# Designing a minibinder for an acidic patch on a RimI-like enzyme

An acidic protein surface poses a chemical puzzle. Its carboxylates offer salt bridges and hydrogen bonds, but they are already well served by water, and a binder has to repay the cost of displacing it. The site here, on a ribosomal protein S18 acetylase RimI-like enzyme from Actinomycetota, mixes such groups with proline, methionine and aromatic side chains.

The target sequence is: MAERNTSIESRGDVNRDQAQIVAYDVSHRSSLLDISIRAWAPVFPRLKAGTPEFVYDSFYPDGWEARQRADLAEVLDGEPENVDVAVLDGTPVGWACTRLHPEDFMGEIYVLAVDPAHQRIGIARMLMEHAYARAQAAGARMMMVETGDDPGHEPARGLYESDGFVRWPVARYFKDLRGLPPDS

The 70-residue starting minibinder is: SFEEVRAAVLAAGWTLERQREYESKYQRIDRPPDDVHRYRKLVLRRGDIRLVVDYDVQNERVAAYERRIA

The binder presents its strands and loops to the site. Each round makes a mutation in the template, meaning the leading design at that point, and compares the two. All structures and binding outcomes here come from prediction rather than experiment.

## 1. What does R61W do in the fourth strand?

Computed binding goes down. Binder R61 lies against target P102 and F105 and hydrogen-bonds to the backbone of P102 and E103. With tryptophan, the binder can no longer be placed reliably, so there are no new contacts to read. A rigid ring probably cannot copy the way arginine lays its flexible stem along a surface while its tip reaches backbone carbonyls. The template keeps R61.

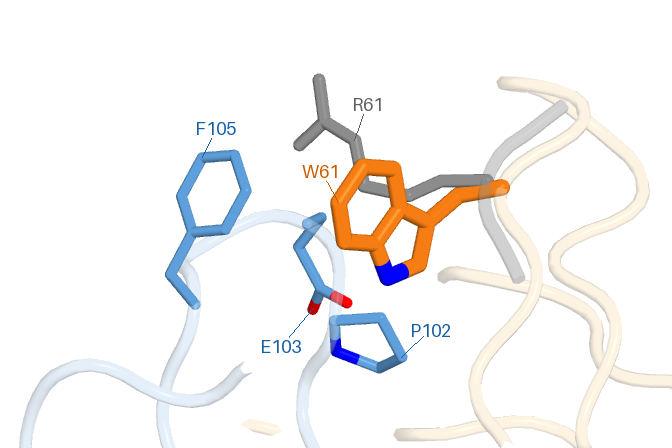
Binder mutation R61W near target P102, E103 and F105, with the old side chain in gray, the new one in orange and target residues in blue. Each close-up shows one of several predicted models, with close polar atoms joined by dashes; a bond that most other predictions lack is treated as absent in the text.

## 2. How does R18Q fare in the first strand?

The modelled interaction stays about the same. Binder R18 forms a salt bridge with target E81, whereas the neutral glutamine finds no lasting partner. Binder R20 and K41 also pair with that glutamate, which may be why one bridge can go at little cost. The mutation is not kept.

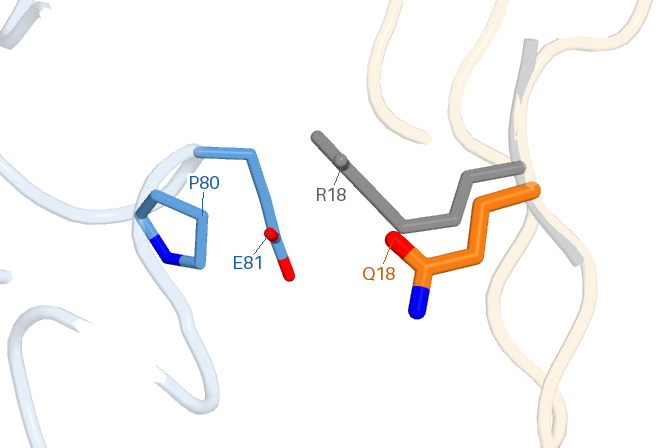
Binder R18Q beside target P80 and E81.

## 3. What follows from V43R in the second strand?

This is a predicted loss. Binder V43 rests against target E81, and with arginine in its place the complex has no trustworthy arrangement. A positive charge beside a glutamate looks attractive, but arginine is much longer than valine and may crowd an area already rich in basic binder residues. Valine stays.

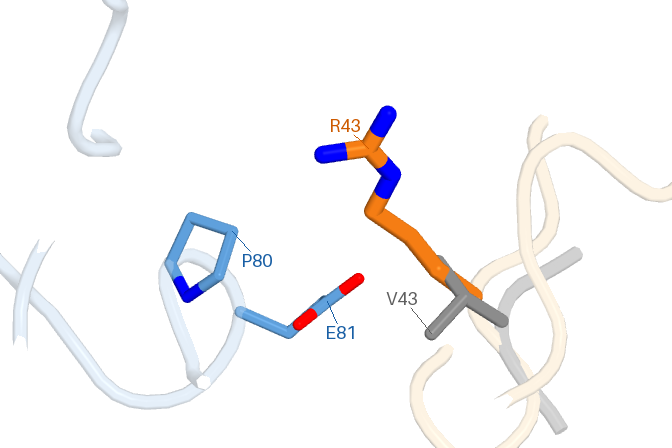
Binder V43R with target P80 and E81.

## 4. What is the effect of D56K in the third strand?

The mutant is predicted to bind more weakly. Binder D56 sits close to target E103, an encounter between two negative charges. Lysine could in principle turn repulsion into attraction, yet no dependable binding geometry emerges. One possible reading is that its long, charged side chain does not fit this spot. The template is unchanged.

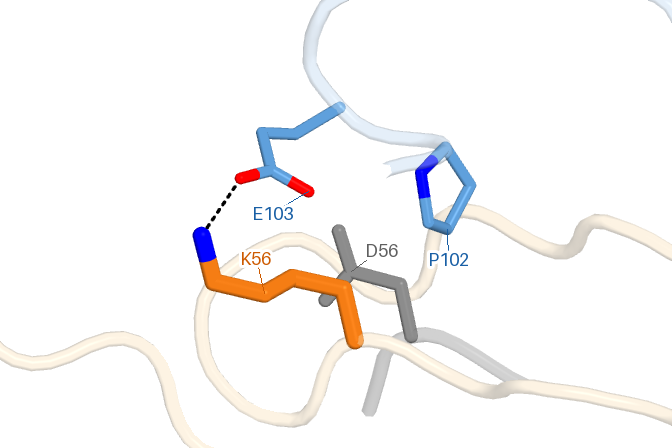
Binder D56K next to target P102 and E103.

## 5. Does K25Y in a loop change the picture?

Computed binding holds roughly level. Neither binder K25 nor the tyrosine replacing it keeps a consistent contact with the target. An aromatic ring offers a broad surface, but apparently has nothing to lie against here. The mutation is set aside.

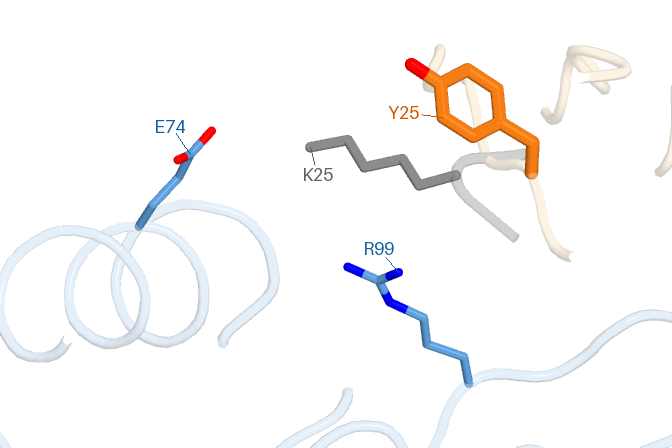
Binder K25Y with target E74 and R99.

## 6. What happens with D56A?

The result is a large predicted gain. The binder's aspartate no longer confronts target E103, and the alanine methyl group nestles against P102 and E103. Elsewhere, binder H37 trades its surface contact with target E103 for a hydrogen bond, binder Y39 meets target H101, and binder R18 meets target P80.

Lysine also removed the negative charge and did worse, so relief of repulsion cannot be the whole story. The two rounds together suggest that this position needs something small and uncharged, letting the strand settle close to the target's loop. D56A enters the template.

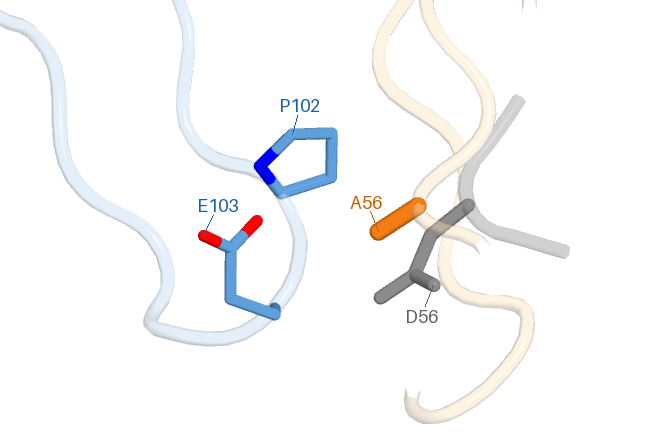
Binder D56A against target P102 and E103.

## 7. How does the loop mutation I29P turn out?

The modelled interaction gets stronger. Binder residue 29 touches target W168 both as isoleucine and as proline, each a nonpolar partner for the indole ring. The new contacts arise nearby, where binder Y26 and R28 now lean against target D104. A small shift in how the loop sits may be responsible, though the contacts do not establish the cause. I29P is carried forward alongside D56A.

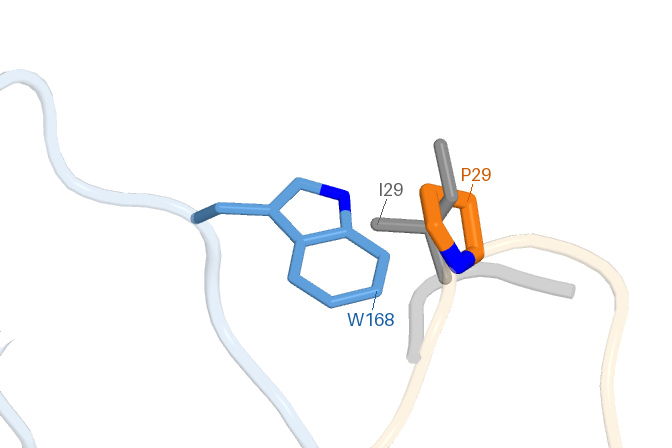
Binder I29P beside target W168.

## 8. What does R20N do in the first strand?

There is no clear change in computed binding. Binder R20 has a salt bridge to target E81, while the shorter asparagine holds on to nothing. Binder R18 also loses a hydrogen bond to the backbone of target G78, and binder D34 gains a salt bridge with target R172. That new pair may offset the losses, or E81 may simply have partners to spare. The template retains R20.

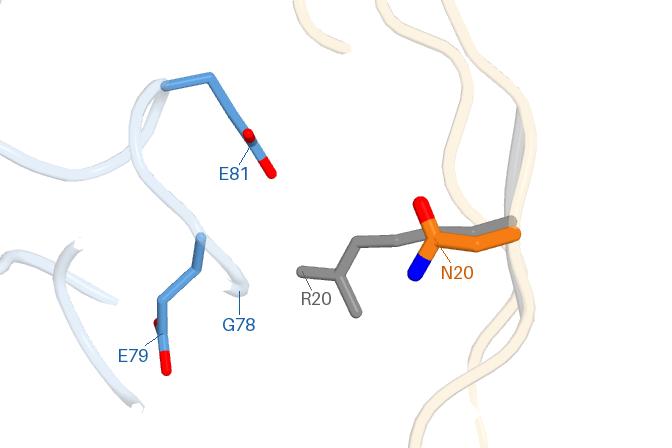
Binder R20N near target G78, E79 and E81.

## 9. Where does I69V lead, near the C-terminus?

Predicted binding is essentially unchanged. Binder I69 only grazes target A23, and valine does likewise. Trimming one carbon from so marginal a contact would be expected to matter little. Isoleucine remains.

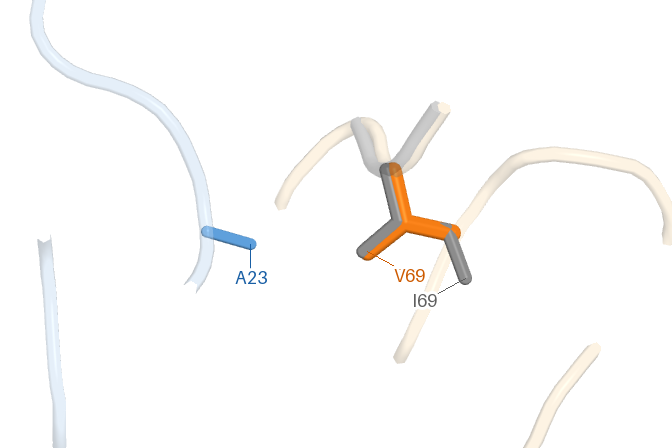
Binder I69V near target A23.

## 10. What comes of Y65N in the fourth strand?

The mutant is predicted to bind about as tightly as the template. Binder Y65 lies on a target helix, against R134 and A137. Asparagine gives up that contact surface and instead hydrogen-bonds to the backbone of R134. The two kinds of interaction may be of similar worth, or neither may contribute much. The mutation is not adopted.

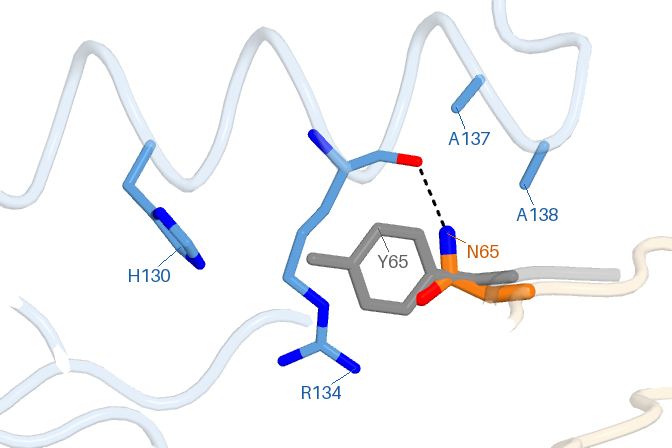
Binder Y65N facing target H130, R134, A137 and A138.

## 11. How does P29F compare with the template?

The modelled interaction is about as strong as before. Phenylalanine takes over from binder P29 against target W168, while binder Y26 loses its close fit with target D104. Since phenylalanine does about as well, the earlier predicted gain is unlikely to depend on proline's special backbone restraint. Either ring may suit the tryptophan better than branched isoleucine does, but the contacts leave this open. Proline stays.

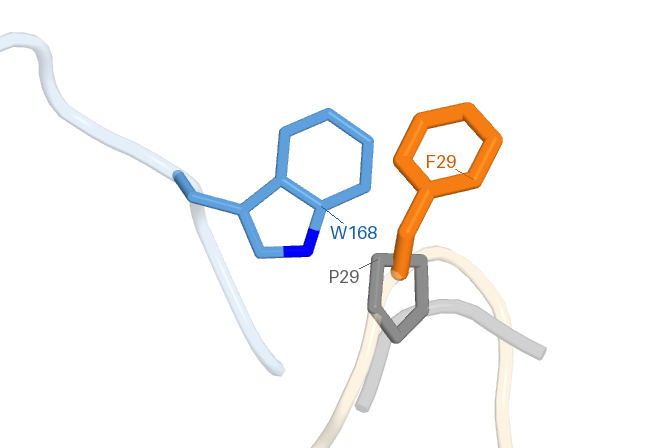
Binder P29F beside target W168.

## 12. What does Y26M do in the same loop?

Computed binding goes down. Binder Y26 fits against target H101, D104, M106 and M144 and hydrogen-bonds to E103 and D104. Methionine keeps the contacts with H101 and M106 but loses the rest, and a new salt bridge between binder R28 and target E103 does not make up the difference.

Tyrosine seems well matched to this mixed patch, offering a broad ring to the methionines and a hydroxyl to polar neighbours. Methionine supplies only a slim, nonpolar chain. The template keeps Y26.

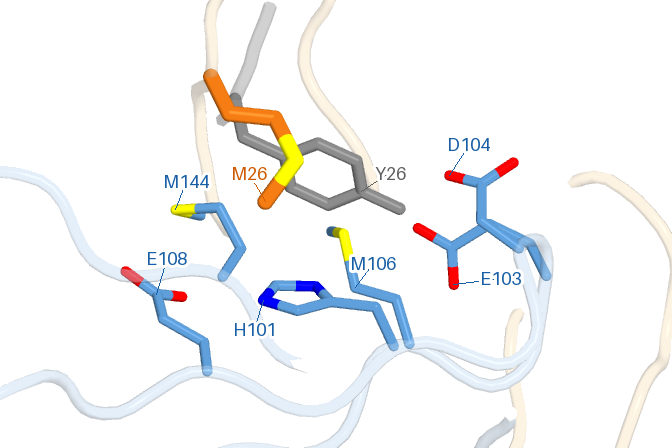
Binder Y26M among target H101, E103, D104, M106, E108 and M144.

## 13. What is the outcome of R18K?

Predicted binding stays much where it was. Lysine preserves the salt bridge from binder position 18 to target E81 but drops arginine's hydrogen bond to the backbone of target G78. Glutamine was tolerated earlier too, so neither the charge nor the guanidinium group appears essential here. R18 is retained.

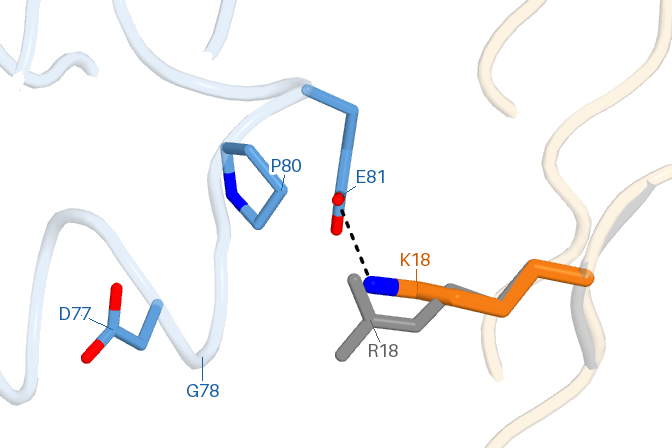
Binder R18K with target D77, G78, P80 and E81.

## 14. How does R50Q fare in the third strand?

The mutant is predicted to bind more tightly. Binder R50 merely brushes target A23 and E81, and glutamine brushes only E81. The larger change is at binder R67, which now lies against target E81 and hydrogen-bonds to the backbone of P80 and E81. The effect therefore looks indirect: removing a bulky positive neighbour may free R67 to settle onto the target. R50Q joins the template.

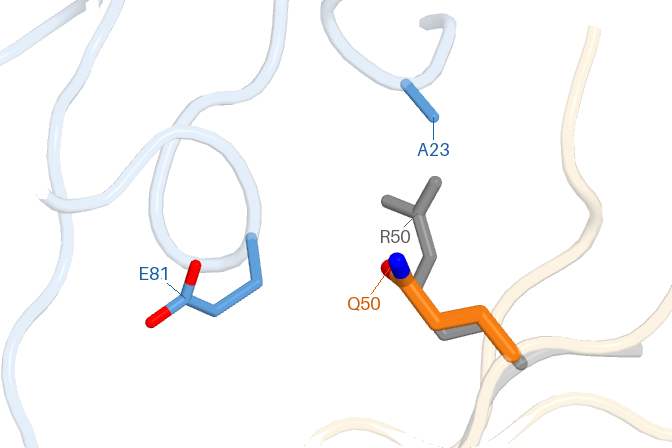
Binder R50Q near target A23 and E81.

## 15. What does K41N bring to the second strand?

It brings neither a clear predicted gain nor a clear loss. Binder K41 runs alongside target E81, forms a salt bridge with it and hydrogen-bonds to N82. Asparagine keeps only a faint touch on E81. The contacts do not explain why losing so much costs so little, although the remaining arginines near E81 may cover for it. Lysine stays.

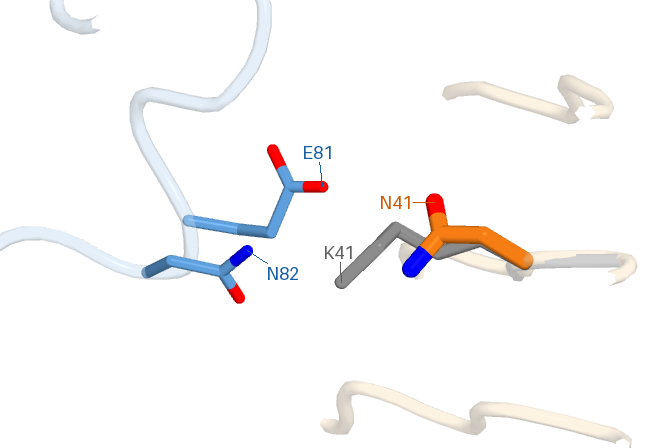
Binder K41N beside target E81 and N82.

## 16. What is the effect of Y65W?

Computed binding is little changed. Binder Y65 contacts target R134 and A137, whereas tryptophan keeps only R134, and binder Q27 picks up a contact with target V170. With asparagine, tyrosine and tryptophan all faring alike, this position seems undemanding about size and aromatic character. The mutation is not taken up.

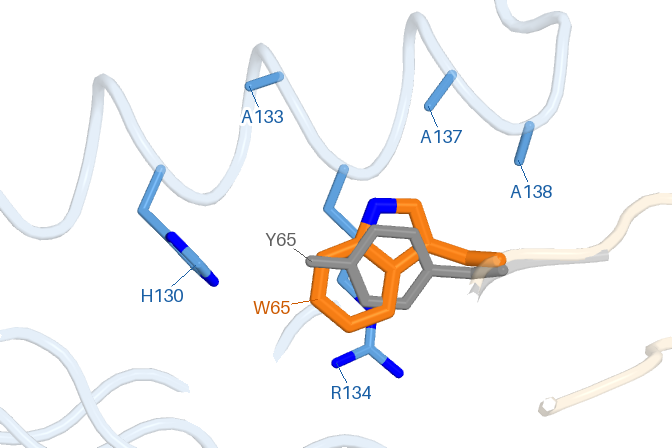
Binder Y65W facing target H130, A133, R134, A137 and A138.

## The final design

The best design overall carries D56A, I29P and R50Q. It is predicted to bind far more tightly than the starting minibinder, and its interface is modelled with confidence.

Its sequence is: SFEEVRAAVLAAGWTLERQREYESKYQRPDRPPDDVHRYRKLVLRRGDIQLVVDYAVQNERVAAYERRIA

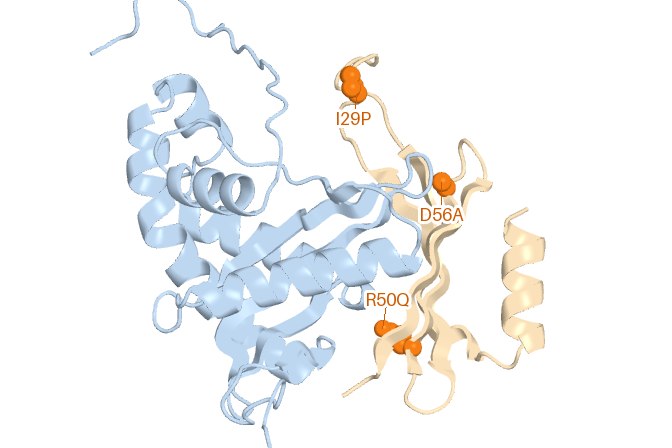
The whole final complex, with the target in pale blue, the binder in pale orange and the side chains that differ from the start as orange spheres.

## What this target wants from a binder

The predictions favor a close fit around the target's H101 to M106 segment. Binder position 56 does best small and uncharged, as alanine against target P102 and E103. Tyrosine at binder 26 joins nonpolar contact to hydrogen bonding, and arginine at binder 61 reaches the target's backbone. Binder H37, Y39 and N59 add hydrogen bonds to this segment, though their importance is untested. At binder 29, proline or phenylalanine suits target W168.

Around target E81, the predictions favor fit over additional positive charge: compact valine at binder 43, and neutral glutamine at 50 with R67 reaching the target's backbone. The salt bridges from binder 18, 20 and 41 can each be given up singly, which does not show that all could go together. Binder positions 25, 65 and 69 tolerate the replacements tried.

The choices to avoid, by these predictions, are aspartate or lysine at binder 56, arginine at 43, tryptophan at 61 and methionine at 26. On this acidic surface, an opposite charge appears useful only where the side chain carrying it also fits.